The target is a hemerythrin-like metal-binding protein from Rhodopseudomonas, and the binder is a minibinder of 93 residues.

Target sequence: MTIVWKASYEIDNGIVDADHKAIIAGINEIRGLLDQEITSAKLIETIRELRALALAHFGREEQLQELLFFANQETHHLEHVQLIAELDQVIDGLSTIADTLPSAARFRLKGFFHRWILGHILTSDLEMQPYLSGAKSPTEGSEV

Starting binder sequence: MKKKKKKKEAEKRFRKALRIARRIIENGELSANDWRIIFRALLRGAPEAGDPEAAKSFRRLRREAEKSPASSEEFARYKRKFFRVESRYLRRQ

The structures here are computed models, and each effect on binding is likewise a calculated estimate of the interface, with no experiment behind it.

The first candidate carries p.Gly45Thr, at a position in the binder's second helix. Assuming the binder acquires p.Gly45Thr, the complex with the target is predicted to be more stable than with the starting design. Gly45 makes no steady contact with the target, whereas Thr45 rests against the target's Phe69. In the loop between the binder's two helices, Ser31 also gains a hydrogen bond to the backbone of the target's Asn13. A plausible reason is that threonine offers a small side chain where glycine has none. The mutation is kept, and this candidate becomes the incumbent.

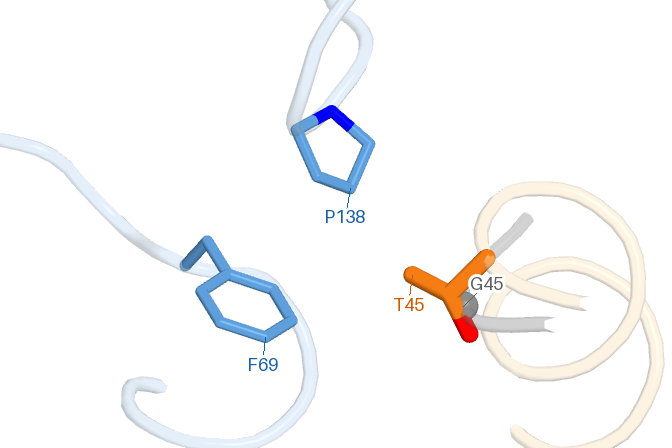
Close-up of p.Gly45Thr with the target's Phe69 and Pro138; the old side chain is gray, the new one orange and the target's residues blue. Dashes in these pictures mark polar contacts in a single prediction; some don't hold up in repeat predictions, and the text doesn't count them.

The next candidate adds p.Gly28Gln, in the loop that joins helix 1 to helix 2. From what the model says, p.Gly28Gln likely enhances binding, and by a large margin over the incumbent. Gly28 has no steady contact with the target; Gln28 lies against the target's Ile15 and Arg60. The gain comes despite losses elsewhere: Ser31 and Asn33 give up their hydrogen bonds to the backbones of the target's Asn13 and Asp12, and Thr45 no longer touches Phe69. The likely benefit is the added side-chain surface, since glutamine can cover part of the target that glycine leaves bare. Gln28 is carried forward in the new incumbent.

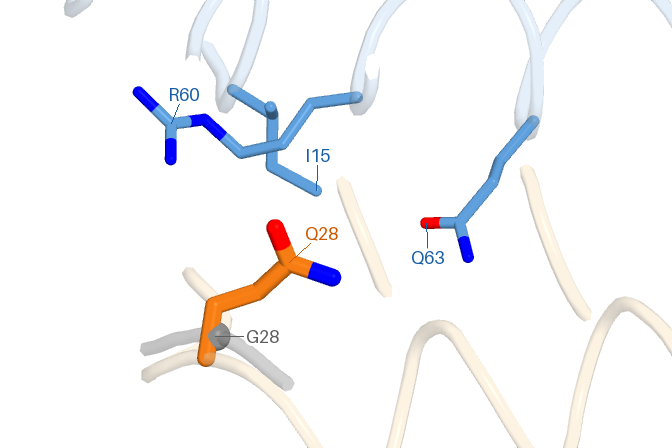
Close-up of p.Gly28Gln with the target's Ile15, Arg60 and Gln63.

Three mutations are then combined: p.Arg13Ser in helix 1, with p.Ile37Asn and p.Ala41Tyr in helix 2. Together they appear to impair binding to the target, according to the model. Arg13 packs against the target's Phe69 and Pro138, while Ser13 reaches only Phe69. Ile37 exchanges its packing on Asp12 and Leu132 for an asparagine hydrogen bond to the backbone of Asp12. Tyr41 touches more of the target than Ala41 does, spreading from Leu67 to Leu64, Leu68 and Leu132. Those extra contacts do not rescue the candidate, perhaps because the other two positions lose packing, but the blame cannot be divided among the three. The incumbent stays.

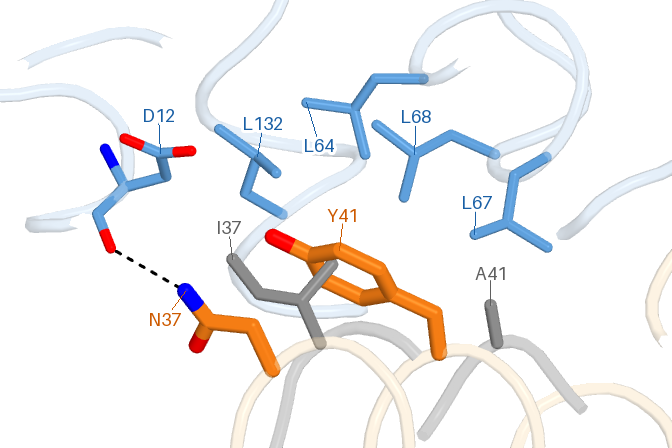
Close-up of p.Ala41Tyr and p.Ile37Asn with the target's Asp12, Leu64, Leu67, Leu68 and Leu132.

Another candidate carries p.Asp34Glu, near the start of helix 2. Assuming the binder acquires p.Asp34Glu, the complex with the target is predicted to be far less stable than the incumbent's. Both side chains pack on the target's Gly14 and Ile15, hydrogen-bond to the backbone of Ile15, and lie close to Asp12, which has the same negative charge. The differences appear next door: Leu30 loses its packing on Ile15, and Asn33 leaves Asn13 for the backbone of Asp12. Thr45 even regains Phe69. Glutamate's extra length may disturb this close fit, though the contacts alone do not account for so large a drop. Asp34 is retained.

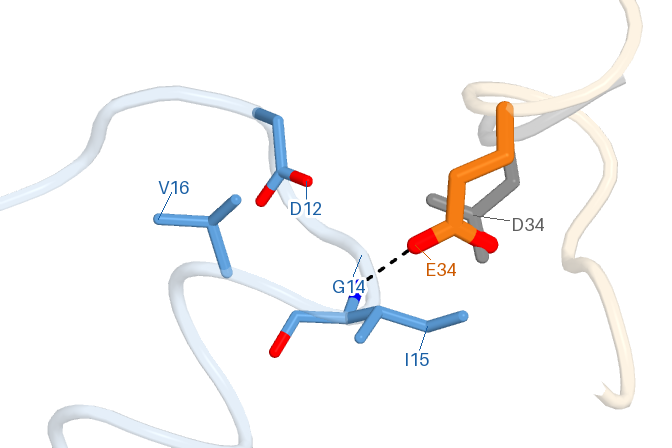
Close-up of p.Asp34Glu with the target's Asp12, Gly14, Ile15 and Val16.

In the interhelical loop, p.Leu30Tyr replaces an aliphatic side chain with a larger, aromatic one. From what the model says, p.Leu30Tyr likely diminishes binding, again by a large margin. Leu30 packs on the target's Ile15; Tyr30 loses that contact and makes only a marginal one with Gln63. Gln28 also comes away from Ile15, Asn33 from Asn13 and Asp34 from Gly14. New contacts from Arg36, Ile37 and Arg44 do not make up the difference. Tyrosine is probably too bulky to take leucine's place here. The incumbent is unchanged.

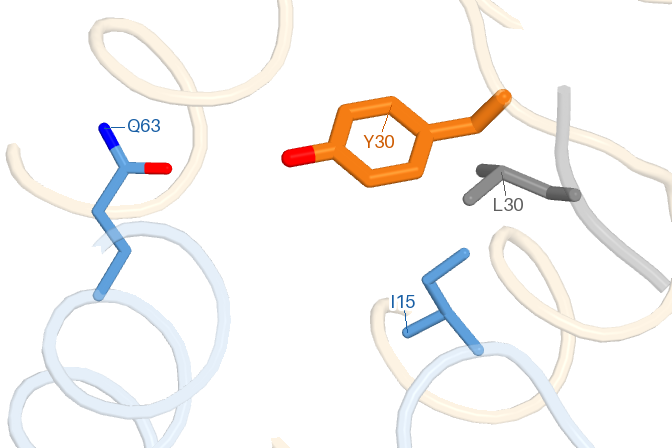
Close-up of p.Leu30Tyr with the target's Ile15 and Gln63.

A smaller enlargement comes with p.Ala21Val, in helix 1. This mutation appears to impair binding to the target in the model, a plain loss rather than a large one. Ala21 has only a slight contact with the target's Leu67, and Val21 packs on it properly. Yet the neighbors pay: Ile24 loses both Gln63 and Leu67, and Arg23 loses its salt bridge with Glu66, while Ile20 gains Gln63 and Asn33 gains a hydrogen bond to the backbone of Asp12. The bulkier valine may be displacing Ile24 from Leu67. Ala21 remains in the incumbent.

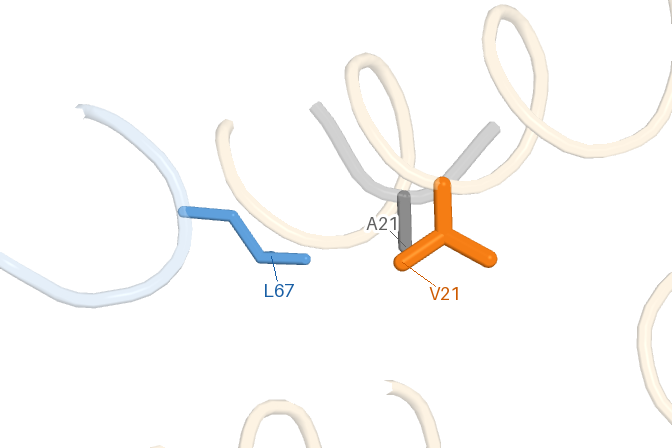
Close-up of p.Ala21Val with the target's Leu67.

Position 30 is tested again with p.Leu30Phe, which is aromatic but lacks tyrosine's hydroxyl. Assuming the binder acquires p.Leu30Phe, the complex with the target is predicted to be far less stable. Unlike Tyr30, Phe30 keeps leucine's packing on the target's Ile15. Nevertheless, Asn33 loses both its packing on Asn13 and its hydrogen bond to that residue's backbone, and Asp34 loses Gly14; Arg44 gains a hydrogen bond to the backbone of Lys136. The size of the aromatic ring is a likely common problem, since holding on to Ile15 is not enough. Leu30 stays in place.

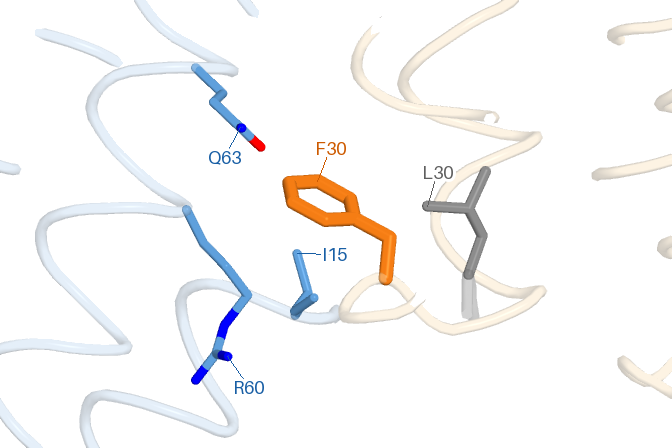
Close-up of p.Leu30Phe with the target's Ile15, Arg60 and Gln63, the old binder being laid onto the new pose.

The following candidate joins p.Arg13Trp and p.Lys16Arg, both in helix 1, to p.Leu30Trp in the loop. From what the model says, the trio likely diminishes binding, and severely. Trp13 keeps Phe69 and Pro138 and adds the target's Thr139. Arg16 keeps Phe69 but no longer packs on Glu66. Trp30 still touches Ile15, but Gln28 loses it, and Asn33 and Asp34 lose Asn13 and Gly14. The pattern around the loop resembles that of the other aromatic residues at position 30, which makes Trp30 a suspect, although no single mutation is isolated. The incumbent stands.

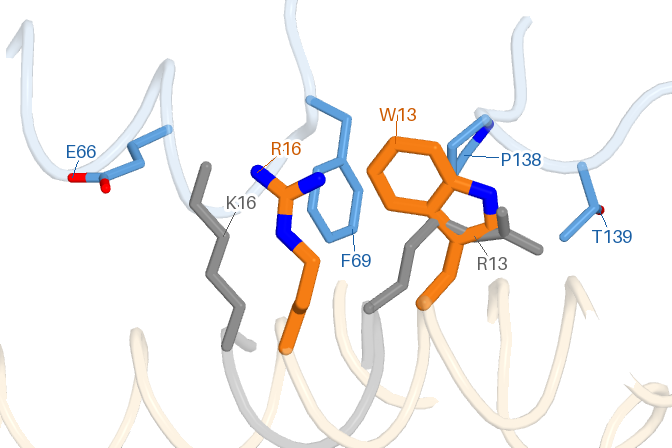
Close-up of p.Arg13Trp and p.Lys16Arg with the target's Glu66, Phe69, Pro138 and Thr139.

Three conservative or peripheral mutations come next: p.Lys2Ser near the N-terminus, p.Ile20Val in helix 1 and p.Ser31Asn in the interhelical loop. Together they appear to improve binding to the target, as the model ranks it above the incumbent. Neither Lys2 nor Ser2 has a steady contact with the target. Val20 preserves isoleucine's packing on Glu66 and Leu67. The visible change is at position 31, where serine is only just within reach of Asn13 and Gly14 and asparagine hydrogen-bonds to the backbone of Asn13. That polar contact may help, but the three mutations are not separated. All three are carried forward in the new incumbent.

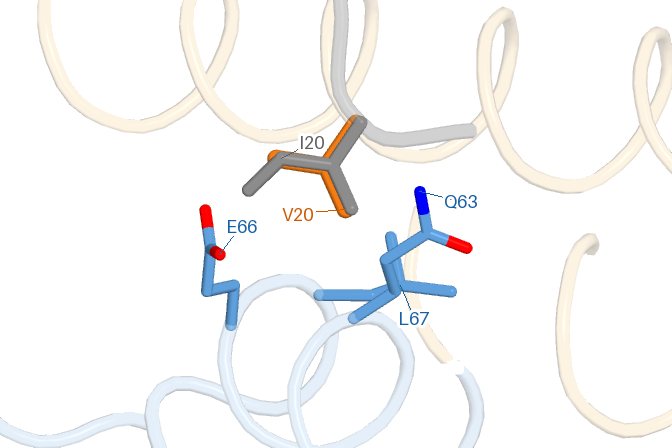
Close-up of p.Ile20Val with the target's Gln63, Glu66 and Leu67.

At the start of helix 2, p.Asn33Ser shortens a polar side chain. Assuming the binder acquires p.Asn33Ser, the complex with the target is predicted to be about as stable as before. Asn33 packs on the target's Asn13 and hydrogen-bonds to its backbone. Ser33 keeps the packing and hydrogen-bonds to the backbone of Asp12 instead. One polar contact replaces another, which fits the unchanged result. Asn33 is retained.

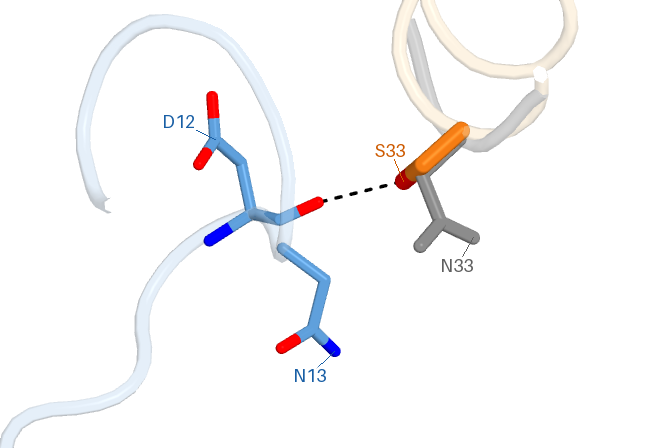
Close-up of p.Asn33Ser with the target's Asp12 and Asn13.

Another triple candidate has p.Ala17Lys and p.Ile24Val in helix 1 and p.Gln28Met in the loop. From what the model says, this combination likely diminishes binding by a large margin. In the incumbent, Ala17 packs on the target's Phe69, Ile24 on Gln63 and Leu67, and Gln28 on Ile15. With the three mutations, the model no longer settles on a reliable placement of the binder, so no new contacts can be read. A charged lysine in place of Ala17 beside Phe69 is one possible cause, but the candidate cannot show which mutation matters. The incumbent remains.

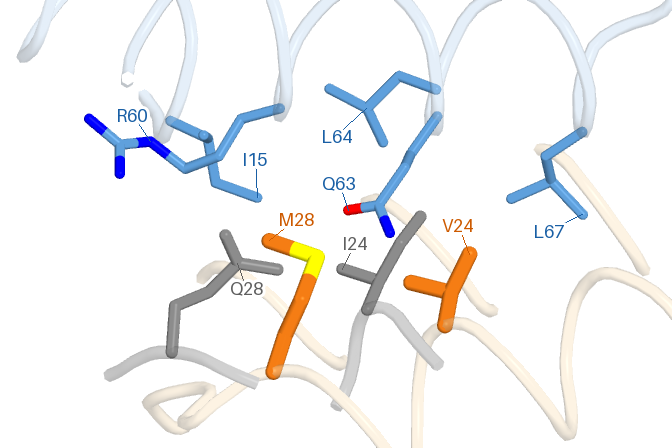
Close-up of p.Ile24Val and p.Gln28Met with the target's Ile15, Arg60, Gln63, Leu64 and Leu67.

The loop and the start of helix 2 are then changed together by p.Gln28Leu, p.Leu30Phe and p.Asp34Glu. The combination appears to impair binding to the target severely in the model. In the incumbent, Gln28 and Leu30 both pack on Ile15, and Asp34 packs on Gly14 and Ile15 with a hydrogen bond to the latter's backbone. Here too the binder's position cannot be trusted, so the fate of these contacts is unknown. Phe30 and Glu34 are each predicted to be strongly unfavorable alone in an earlier incumbent, which is consistent with this result; the part played by Leu28 is unresolved. None of the three is kept.

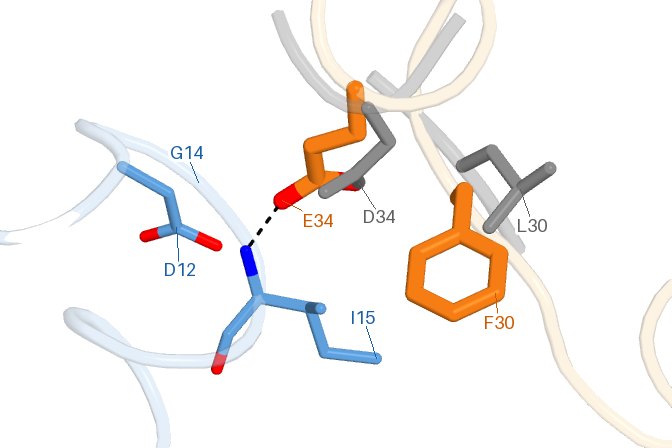
Close-up of p.Asp34Glu and p.Leu30Phe with the target's Asp12, Gly14 and Ile15.

In helix 2, p.Arg40Thr removes a long, positively charged side chain. Assuming the binder acquires p.Arg40Thr, the complex with the target is predicted to be about as stable as before. Arg40 hydrogen-bonds to the backbone of the target's Leu132; Thr40 is left with slight contacts to Leu132, Ser133 and Gly134. Meanwhile the binder's Arg36 gains a hydrogen bond to the backbone of Leu132, which may compensate. Arg40 stays in the incumbent.

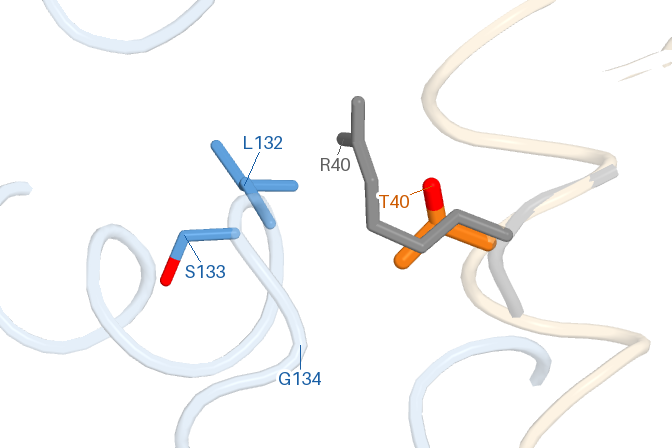
Close-up of p.Arg40Thr with the target's Leu132, Ser133 and Gly134.

The loop position 28 returns with p.Gln28Asn, a shorter side chain bearing the same amide group. From what the model says, p.Gln28Asn likely has no real effect on binding. Gln28 and Asn28 both pack on the target's Ile15, and no other contact changes. The shared contact and similar polarity offer a simple explanation. Gln28 is retained.

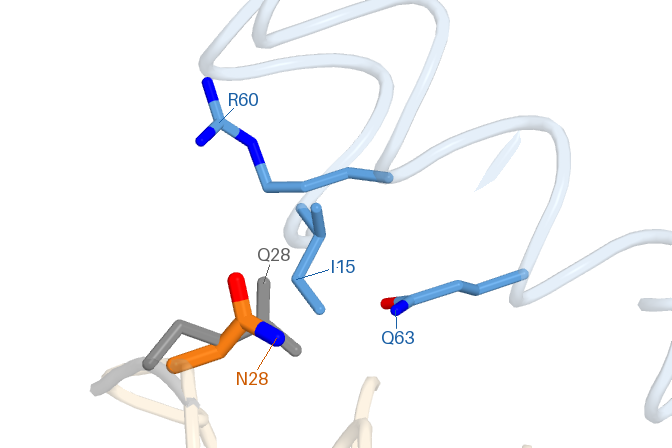
Close-up of p.Gln28Asn with the target's Ile15, Arg60 and Gln63.

Charge is tested in helix 1 by p.Arg23Gln. This mutation appears to have almost no effect on binding to the target in the model. Arg23 forms a salt bridge with the target's Glu66; Gln23 is neutral and hydrogen-bonds to Gln63 instead. The new polar contact may offset the lost charge pairing. Arg23 remains.

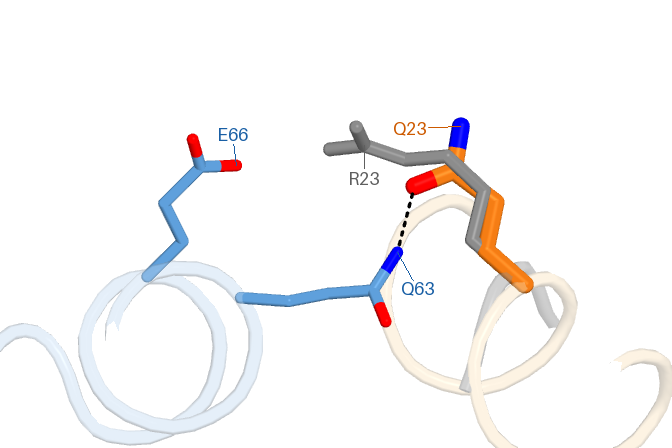
Close-up of p.Arg23Gln with the target's Gln63 and Glu66.

In helix 2, p.Ile37His exchanges an aliphatic side chain for a polar aromatic one. Assuming the binder acquires p.Ile37His, the complex with the target is predicted to be about as stable as before. Both residues pack on the target's Asp12 and Leu132, and His37 adds hydrogen bonds to their backbones. Arg40 and Arg44 also shift to gain contacts with the backbone of Ser133 and with Tyr131. Why these additions bring no advantage is not clear from the contacts. Ile37 is kept.

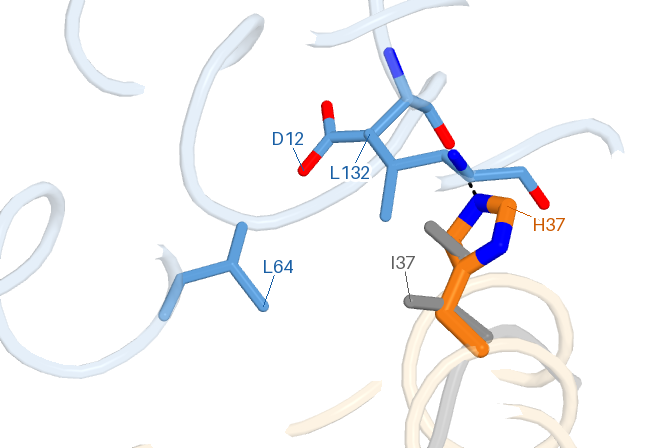
Close-up of p.Ile37His with the target's Asp12, Leu64 and Leu132.

Back in helix 1, p.Arg13Lys preserves the positive charge. From what the model says, p.Arg13Lys likely has little or no effect on binding. Arg13 packs on the target's Phe69 and Pro138 and hydrogen-bonds to the backbone of Pro138, whereas Lys13 keeps only the packing on Phe69. That retained contact may be the more important one, since losing the others costs little in the prediction. The incumbent keeps Arg13.

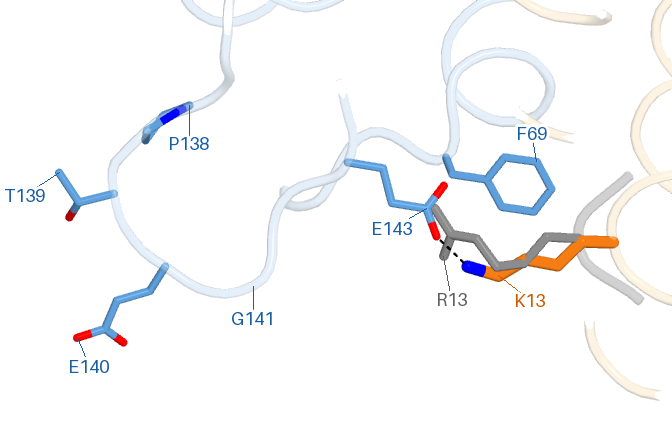
Close-up of p.Arg13Lys with the target's Phe69, Pro138, Thr139, Glu140, Gly141 and Glu143.

The best design overall is therefore the incumbent that carries p.Lys2Ser, p.Ile20Val, p.Gly28Gln, p.Ser31Asn and p.Gly45Thr. It is predicted to bind far better than the starting design.

Final binder sequence: MSKKKKKKEAEKRFRKALRVARRIIENQELNANDWRIIFRALLRTAPEAGDPEAAKSFRRLRREAEKSPASSEEFARYKRKFFRVESRYLRRQ

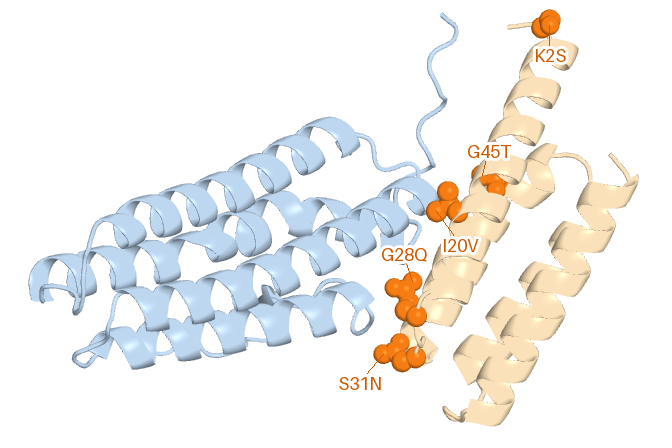
The whole final complex, with the target pale blue, the binder pale orange and the side chains that differ from the start shown as orange spheres.

Taken together, the predictions favor a binder whose loop fits closely around the target's Ile15. Position 30 calls for leucine: phenylalanine and tyrosine are each strongly unfavorable alone, and the candidate with tryptophan also fares badly. Position 28 favors an amide side chain over glycine, with glutamine and asparagine about equal; methionine and leucine appear only in failed combinations, so neither is judged on its own. Beside this loop, aspartate at position 34 is strongly preferred to glutamate despite the nearby Asp12. Asn31 and Asn33 supply polar contacts to the backbone of Asn13; serine serves equally well at position 33, while the value of Asn31 is not isolated.

Along helix 1, the predictions favor small or aliphatic residues facing Leu67 and Phe69. Alanine is better than valine at position 21, even though valine touches Leu67 more fully. Val20 and Ile24 also pack on Leu67, and Ala17 on Phe69, but changes at these three positions are seen only in combinations. Position 13 accepts arginine or lysine against Phe69, and position 23 accepts arginine or glutamine near Glu66 and Gln63.

Helix 2 is more forgiving where it meets Leu132 and the loop that follows. Isoleucine and histidine are about equal at position 37, as are arginine and threonine at position 40. Threonine at position 45 is favored over glycine, although its contact with Phe69 is absent from the final model, so the source of its benefit is uncertain. What the predictions most clearly advise against is bulk at positions 21 and 30 and the longer acid at position 34. They also warn that a new contact is no gain in itself if neighboring residues lose theirs.